Mutating an antibody against an acylphosphatase

The target is an acylphosphatase from an uncultured Agrobacterium species.

Target sequence: MIILGSLDTASFLPWINRHAAKLGLRQTIHHADQTRIDLILTGPLELIDAMEMGCSLGPISAWVDDIQRVEAVNESV

Starting antibody Fv, with heavy (H:) and light (L:) chains each numbered sequentially: VH: EVQLVQSGAEVKKPGASVKVSCKASGYTNIVYIFYWVRQAPGQGLEWIGEIFSLFGVTNFNEKFKSRATLTVDTSTSTAYLELSSLRSEDTAVYYCARFDQEIYWGQGTLVTVSS VL: DIQMTQSPSSLSASVGDRVTITCKASQNIGSSVAWFQQKPGKAPKGLIRSSRPLESGVPSRFSGSGSGTDFTLTISSLQPEDFATYYCQQAYSEQPTFGQGTKVEIK

Predicted starting complex, target first:
């Protein structure tokens, strides 16, 4: 999953950690900068869909302009 | 348009609890944040905490974390703030706000704590 | 906690004036500042986060600028409805904080 926008905040990565943990998803962040976050989610597909929906808003301090789902190997059940 | 209506004014004694409701109506996304702020008489704004709609994940101002509880009833589109162990310095107007793409505010709820 | 310090605490201005309110963060917060307007007895109103409007209908005379620690809200031509108290806010960290407010009064 690729998150694009105005992401100049210290709160988005902790936000991802808390929300993925609440859903029981494994997450790995490969890249994060002021405009882009690249992460891999592993777990049930319905929970990945919910996590993506949540990331479309994210923390109040972020402006999320787009989310792109890139298929990763064996992320769903 | 989203409208937020808060519960009415409360008068409490020190040591009591208060529960303020905030009901959203109008068009609404399923993904939103309820944001709680207070303002003591003649003072500035103070953030209390927030709750994320989809997962019920909360985040609190450390000042309130031991005394504050946030919940959302998604079936009624109503958020609740409960503040326990009230003190006189908790006297304030309590505002809810809802953020989904824009921010919408409730009218405020005056909570007075006096002996 | 990240402290937000506003200046001035109050100012007097006339309709049509250019008004500048500043906010200083106790640490670098990037461009992650928001501005709110509040009139007496009313709920706060969202104006701007960074450079984007927080509510529909925010007039274009309101603009925000700055990065790092120093931030500015500018009202390019003050209108009668702009006499209010203004607050900056950071939500860069997981502990959002407000400035103490700036009251804009009629001269």
């Amino acid at each position: 999953m690729i998150i694009l926008g105005s992401l100049d905040t210290a709160s988005f990565l902790p936000w991802i950690n808390r929300h993925a943990a609440k859903l029981g998803l494994r997450q790995t962040i490969h890249h994060a900068d002021q405009t882009r976050i690249d992460l891999i989610l592993t777990g049930p597909l319905e929970l990945i869909d919910a996590m993506e929906m949540g990331c479309s808003l994210g923390p109040i301090s972020a402006w999320v302009d787009d989310i792109q789902r890139v298929e990763a190997v064996n992320e769903s059940v | 348009e989203v409208q937020l209506v808060q519960s009415g004014a409360e008068v409490k004694k020190p040591g009591a609890s208060v529960k303020v409701s905030c009901k959203a109506s109008g068009y609404t996304n399923i993904v939103y944040i309820f944001y709680w702020v207070r303002q003591a008489p003649g003072q500035g704004l103070e953030w209390i905490g927030e709750i994320f709609s989809l997962f019920g994940v909360t985040n609190f101002n450390e000042k309130f974390k031991s005394r504050a509880t946030l919940t959302v009833d998604t079936s009624t589109s109503t958020a609740y703030l409960e503040l326990s162990s009230l003190r006189s310095e908790d006297t304030a107007v309590y505002y809810c706000a809802r953020f989904d793409q824009e921010i919408y505010w409730g009218q405020g709820t005056l909570v007075t704590v006096s002996s | 906690d990240i402290q937000m310090t506003q200046s001035p605490s109050s100012l007097s201005a006339s309709v049509g004036d250019r008004v500048t309110i500043t906010c200083k963060a106790s640490q670098n917060i990037g461009s992650s500042v928001a501005w709110f307007q509040q009139k007496p007895g009313k709920a706060p109103k969202g104006l701007i986060r960074s450079s984007r409007p927080l509510e529909s209908g925010v007039p274009s005379r309101f603009s925000g600028s700055g990065s790092g620690t120093d931030f500015t809200l500018t009202i390019s031509s003050l209108q009668p409805e702009d006499f209010a108290t203004y607050y900056c806010q950071q939500a860069y960290s997981e502990q959002p904080t407000f400035g103490q407010g700036t009251k804009v009064e009629i001269k």

All structures and binding changes here come from computer predictions, not measurements.

Trial 1. H:p.Val57Leu + L:p.Gly30Tyr + L:p.Tyr92Val. The valine rests on the target's His19 and Lys22, the glycine grazes Asp8, and the tyrosine lies along Asp8 to Ala10, with backbone hydrogen bonds reaching Ser11. With these mutations, predicted engagement is severely impaired. No reliable pose emerges, so the cause is unclear.

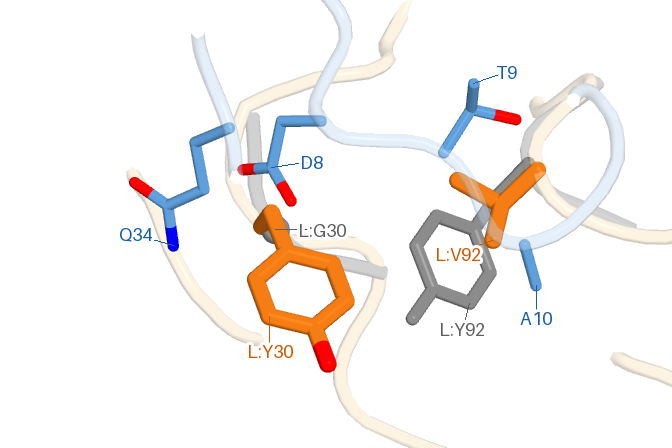
L:p.Tyr92Val + L:p.Gly30Tyr overlaid on the earlier pose near target Asp8 to Ala10, with old side chains gray, new ones orange and target residues blue. The close-ups each come from a single predicted structure, whose polar contacts are dashed; the text follows the consensus of the predictions, so the two can differ.

Trial 2. H:p.Phe52Asn + H:p.Val57His + L:p.Glu94Tyr. The phenylalanine sits against the target's Trp15, His19 and Gly54, the valine against His19 and Lys22, and the glutamate pairs with Arg18. Think of this as a major predicted downgrade. The placement becomes uncertain, plausibly because aromatic packing and a salt bridge go together.

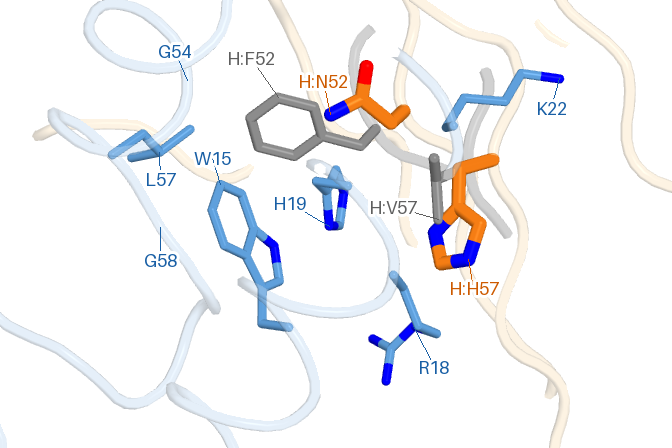
H:p.Phe52Asn + H:p.Val57His overlaid on the earlier pose near target Trp15, His19 and Lys22.

Trial 3. H:p.Phe52Val + H:p.Phe99Val + L:p.Ser32Lys. H:Phe52 covers the target's Trp15 patch, H:Phe99 covers Leu57 and Ile60, and the serine brushes Asp8 and Ser61. Modelling suggests far poorer binding, with no dependable pose. Valine is hydrophobic but may be too short to replace these rings.

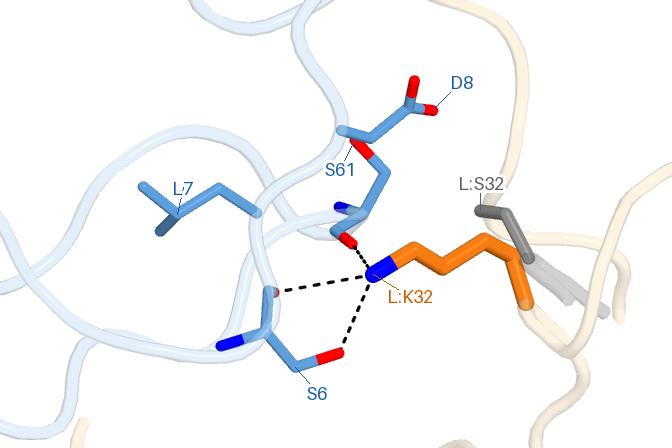
L:p.Ser32Lys near target Asp8 and Ser61.

Trial 4. H:p.Tyr32His + H:p.Asp100Glu + L:p.Ile29Arg. Both heavy-chain residues skim the target's Leu57, and the isoleucine skims Asp8. The binder is now predicted to bind much less readily. It finds no convincing pose, which such marginal contacts do not explain.

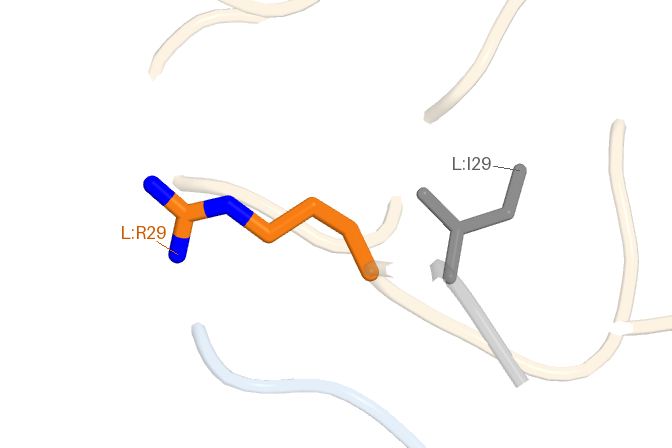
L:p.Ile29Arg overlaid on the earlier pose, with no target residue close enough to draw.

Trial 5. H:p.Ile33Glu + H:p.Phe99Arg + H:p.Gln101Arg + L:p.Leu54Ile. H:Ile33 and H:Phe99 press on the target's Leu57 and Ile60, the glutamine grazes Trp63, and the leucine has no regular partner. Once these are made, the modelled interaction is strengthened, and all four carry forward. H:Glu33 makes only glancing contact and L:Ile54 stays free. H:Arg99 keeps the packing and hydrogen-bonds to the target's Gly58 backbone, while H:Arg101 reaches that of Val64. L:Arg49 adds bonds to Ala62 and Trp63, and L:Ala91 to Ser11. Arginine may suit this stretch because its long stem packs while its tip donates hydrogen bonds to backbone carbonyls.

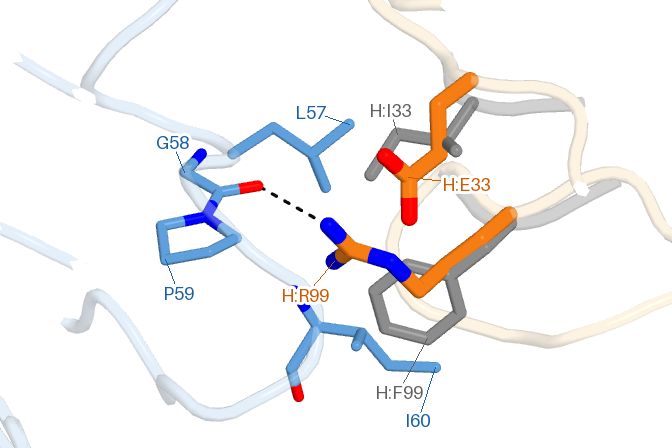
H:p.Phe99Arg + H:p.Ile33Glu beside target Leu57 to Ile60.

Trial 6. L:p.Ser50Phe + L:p.Arg52Ile + L:p.Ile54Glu. The serine brushes the target's Ser61 and Trp63, and the isoleucine is unengaged. The arginine bonds to Ser6, lies on Trp63 and pairs with Asp65. Predicted affinity decreases relative to the best design so far. L:Phe50 meets the target's Asp8 and Ser61, L:Glu54 grazes Trp63, and L:Ile52 keeps only the Trp63 packing. Backbone bonds from L:Ser31 to Asp8 and L:Ala91 to Ser61 also vanish, so lost polar contacts probably outweigh the added packing.

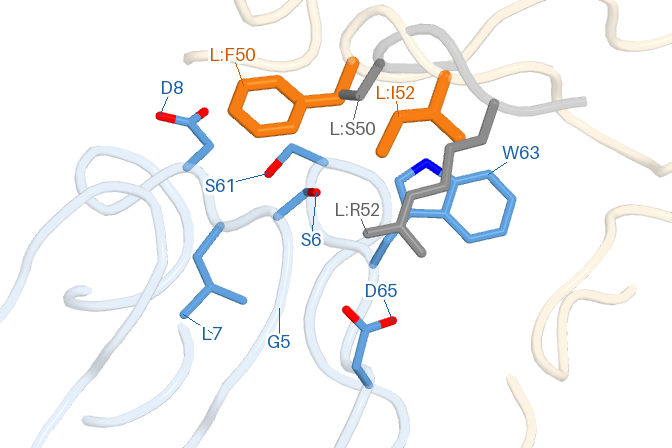
L:p.Ser50Phe + L:p.Arg52Ile near target Ser6, Asp8, Trp63 and Asp65.

Trial 7. H:p.Arg99Gln + H:p.Asp100Val + L:p.Ile54Tyr. The arginine holds the target's Leu57, Gly58 and Ile60, the aspartate skims Leu57, and the isoleucine has no steady contact. Engagement will likely be badly impaired. No clear pose survives, perhaps because glutamine lacks arginine's reach and charge.

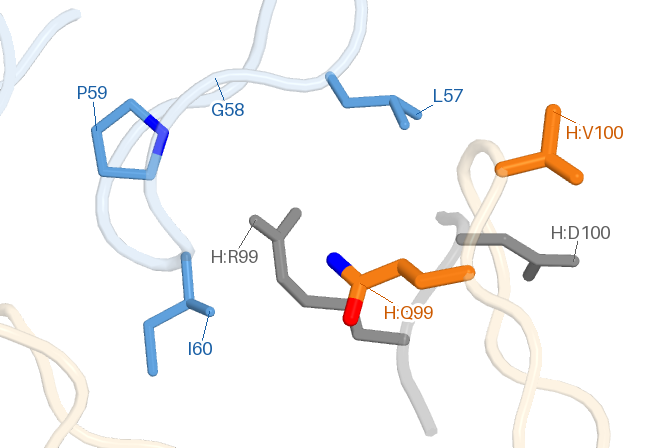
H:p.Arg99Gln + H:p.Asp100Val beside target Leu57 to Ile60.

Trial 8. H:p.Glu33Ala + H:p.Phe52Leu + H:p.Arg99Glu + L:p.Arg52Lys. The glutamate grazes the target's Leu57 and Ile60, and the phenylalanine spans Trp15, His19, Gly54 and Leu57. H:Arg99 bonds to Gly58, and L:Arg52 to Ser6 and Asp65. This set is a steep downgrade in predicted binding, leaving the pose unresolved. One possible reason is that a carboxylate at H:99 cannot donate a hydrogen bond.

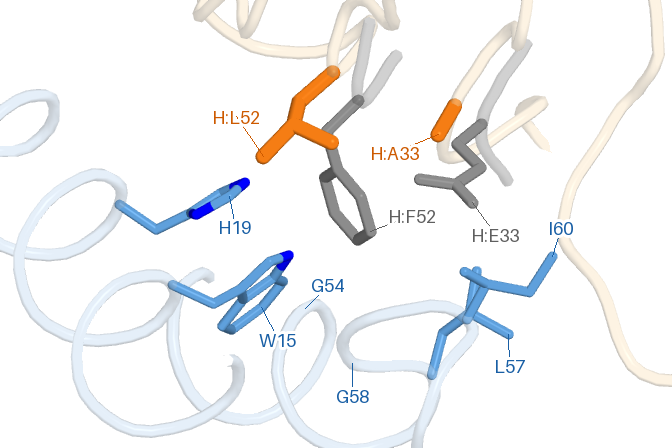
H:p.Phe52Leu + H:p.Glu33Ala overlaid on the earlier pose near target Trp15, His19, Leu57 and Ile60.

Trial 9. H:p.Phe52His + H:p.Arg99Gly + L:p.Arg52Tyr. These residues contact the target around Trp15, Gly58 and Trp63, respectively. The calculation suggests much poorer binding and gives no trustworthy pose. Histidine is smaller and more polar than phenylalanine, but losing both arginines could matter as much.

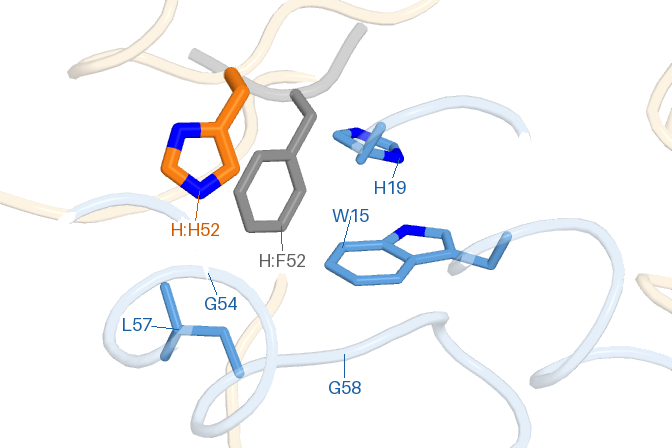
H:p.Phe52His near target Trp15, His19 and Gly54.

Trial 10. H:p.Phe55Tyr + L:p.Ile54Phe + L:p.Ala91Leu. The phenylalanine touches the target's His19, Leu23, Ala50, Met51 and Gly54. The isoleucine is free, and the alanine's backbone bonds to Ser11 and Ser61. The binder is now expected to bind more readily, and all three mutations are kept. H:Tyr55 still packs on the target's His19 and Leu23 and gains a hydrogen bond to His19. L:Phe54 and L:Leu91 both reach Ile60, although L:91 loses its backbone bonds, and L:Ser50 bonds to the Ser61 backbone. Fuller burial of Ile60 and the new hydroxyl may each contribute.

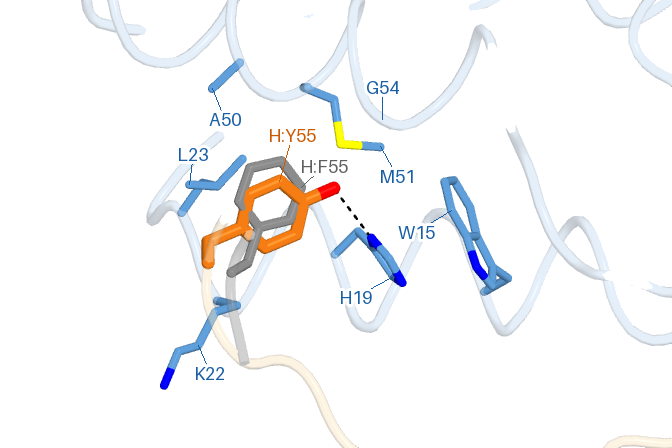
H:p.Phe55Tyr near target His19, Leu23 and Ala50.

Trial 11. H:p.Val57Leu + H:p.Ile103Leu + L:p.Glu55Asn. The valine lies on the target's Arg18, His19 and Lys22, while the other two make no lasting contact. With these in place, the predicted interaction is strengthened, making this the best design so far. H:Leu57 keeps the same partners, and H:Leu103 and L:Asn55 remain unengaged. H:Tyr55 gains the target's Lys22, L:Arg49 gains Ile60 packing, and L:Ser32 bonds to Asp8, while some nearby contacts lapse. A subtle resettling may explain the gain. Leucine at H:57 also appeared in trial 1, which points to the light-chain mutations as that trial's likelier problem.

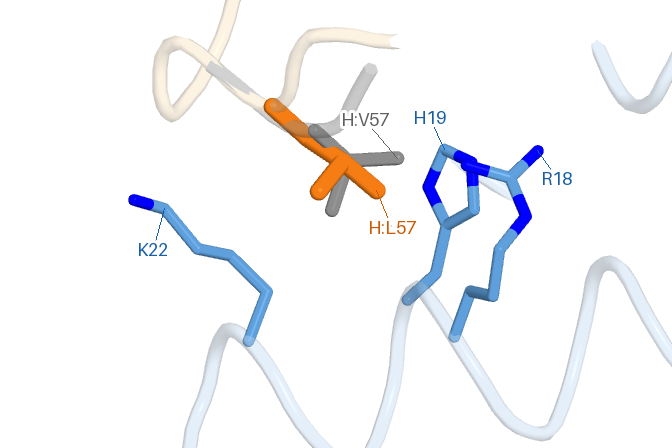
H:p.Val57Leu beside target Arg18, His19 and Lys22.

Trial 12. H:p.Phe52Tyr + H:p.Arg99Trp + H:p.Asp100Leu + L:p.Phe54Val. H:Phe52 occupies the target's Trp15 patch, the arginine spans Leu57 to Ile60, the aspartate brushes Leu57, and L:Phe54 rests on Ile60. Affinity will probably fall sharply. The pose is undetermined, and crowding from the larger heavy-chain residues or thinner cover over Ile60 could be responsible.

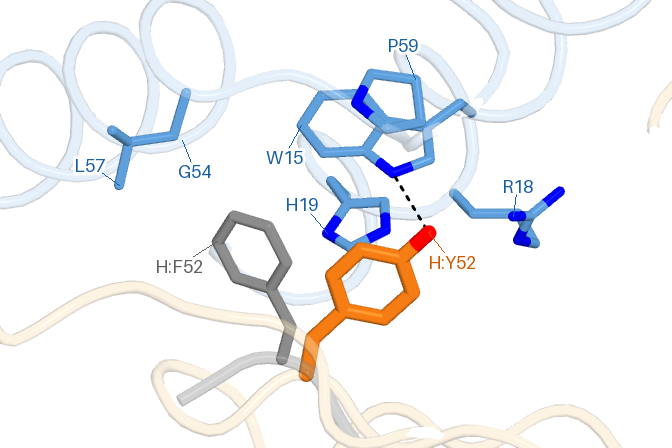
H:p.Phe52Tyr near target Trp15, His19 and Leu57.

Trial 13. H:p.Arg101Leu + L:p.Arg52Ser + L:p.Tyr92Trp. H:Arg101 bonds to the target's Val64 backbone, L:Arg52 bonds to Ser6 and lies on Trp63, and the tyrosine touches Ala10. Modelled engagement is impaired. L:Trp92 keeps Ala10 and L:Ser52 keeps Trp63, but the Ser6 and Val64 bonds disappear, as does L:Arg49's backbone bond to Trp63. Long hydrogen-bond donors seem useful along these target strands.

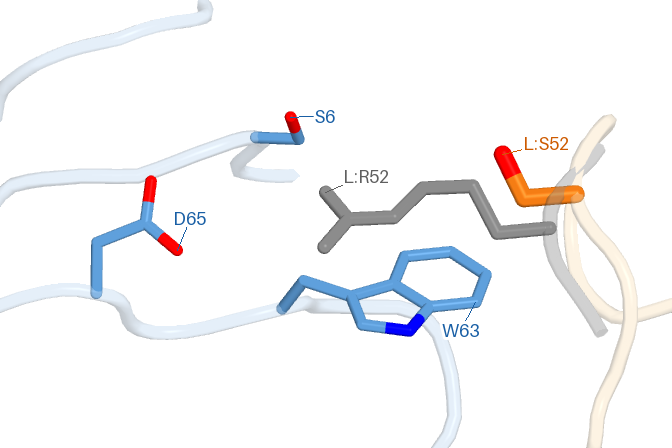
L:p.Arg52Ser near target Ser6, Trp63 and Asp65.

Trial 14. H:p.Leu57Ser + H:p.Arg99Gln + L:p.Tyr92Lys. The leucine covers the target's Arg18, His19 and Lys22, the arginine holds Leu57, Gly58 and Ile60, and the tyrosine meets Ala10. Count this as a large predicted downgrade. L:Lys92 retains Ala10, but H:Ser57 lets go of Arg18 and H:Gln99 keeps only Ile60. The shorter side chains probably loosen both patches, despite a new salt bridge from H:Glu50 to the target's Arg18.

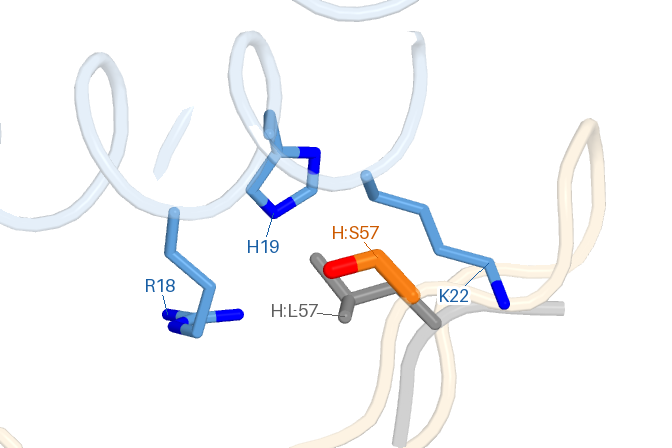
H:p.Leu57Ser beside target Arg18, His19 and Lys22.

Trial 15. H:p.Arg99Lys + H:p.Arg101Lys + L:p.Arg49Gly + L:p.Ser50Gly. These residues bond to the target's backbone at Gly58, Val64, Ile60 and Ala62, and Ser61, respectively. The prediction suggests poorer binding. All those bonds go, although H:Lys99 packs on the target's Ile60 and Trp63 and L:Gly49 keeps a backbone bond to Trp63. Positive charge alone seems not to reproduce arginine's bonding, though the glycines may account for much of the decline.

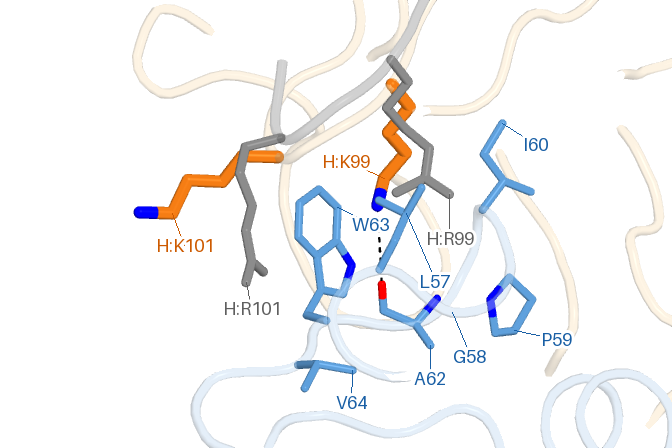
H:p.Arg99Lys + H:p.Arg101Lys near target Gly58, Ile60, Trp63 and Val64.

Trial 16. H:p.Ile30Phe + H:p.Leu57Asp + L:p.Glu94Ile. The isoleucine touches the target's Met53, the leucine covers Arg18, His19 and Lys22, and the glutamate pairs with Arg18. The binder is now predicted to bind less readily. H:Phe30 keeps Met53, and the Arg18 salt bridge passes to H:Asp57, leaving L:Ile94 merely packing there. H:Asp57 loses the target's His19, so the exchange may cost packing without adding charge pairing.

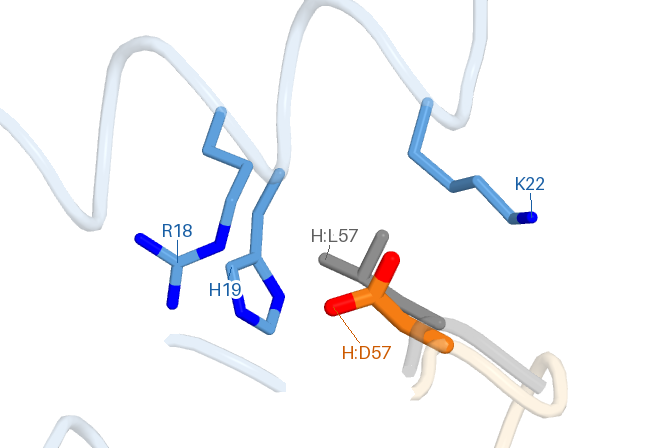
H:p.Leu57Asp beside target Arg18, His19 and Lys22.

The best design overall comes from trial 11 and combines the mutations of trials 5, 10 and 11. It has a confidently modelled interface and is predicted to bind far better than the start.

Final sequence: VH: EVQLVQSGAEVKKPGASVKVSCKASGYTNIVYEFYWVRQAPGQGLEWIGEIFSLYGLTNFNEKFKSRATLTVDTSTSTAYLELSSLRSEDTAVYYCARRDRELYWGQGTLVTVSS VL: DIQMTQSPSSLSASVGDRVTITCKASQNIGSSVAWFQQKPGKAPKGLIRSSRPFNSGVPSRFSGSGSGTDFTLTISSLQPEDFATYYCQQLYSEQPTFGQGTKVEIK

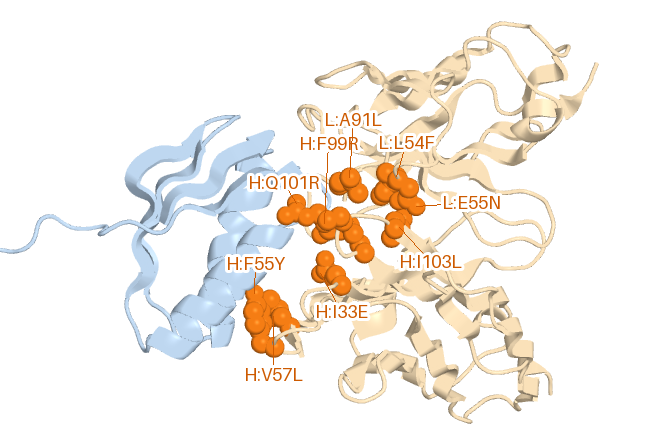
The final complex, with the target pale blue, the binder pale orange and side chains that differ from the start as orange spheres.

On the target's helices, the predictions favor hydrophobic cover: H:Phe52 against Trp15 and His19, H:Leu57 across Arg18 to Lys22, and aliphatic H:30, H:31 and H:54 on Met53. H:Tyr55 adds a hydroxyl for His19, and L:Glu94 a negative charge for Arg18.

Along the target's Gly58 to Val64, they favor surrounding Ile60 with H:Tyr35, L:Phe54 and L:Leu91, while H:Arg99, H:Arg101, L:Arg49 and L:Ser50 bond to the backbone. L:Arg52 and L:Ser32 supply polar partners for Ser6 and Asp8.

They argue against replacing H:Phe52, trading away those arginines even for lysine, or putting small polar residues at H:57. Since every trial combines several mutations, each of these preferences remains an inference.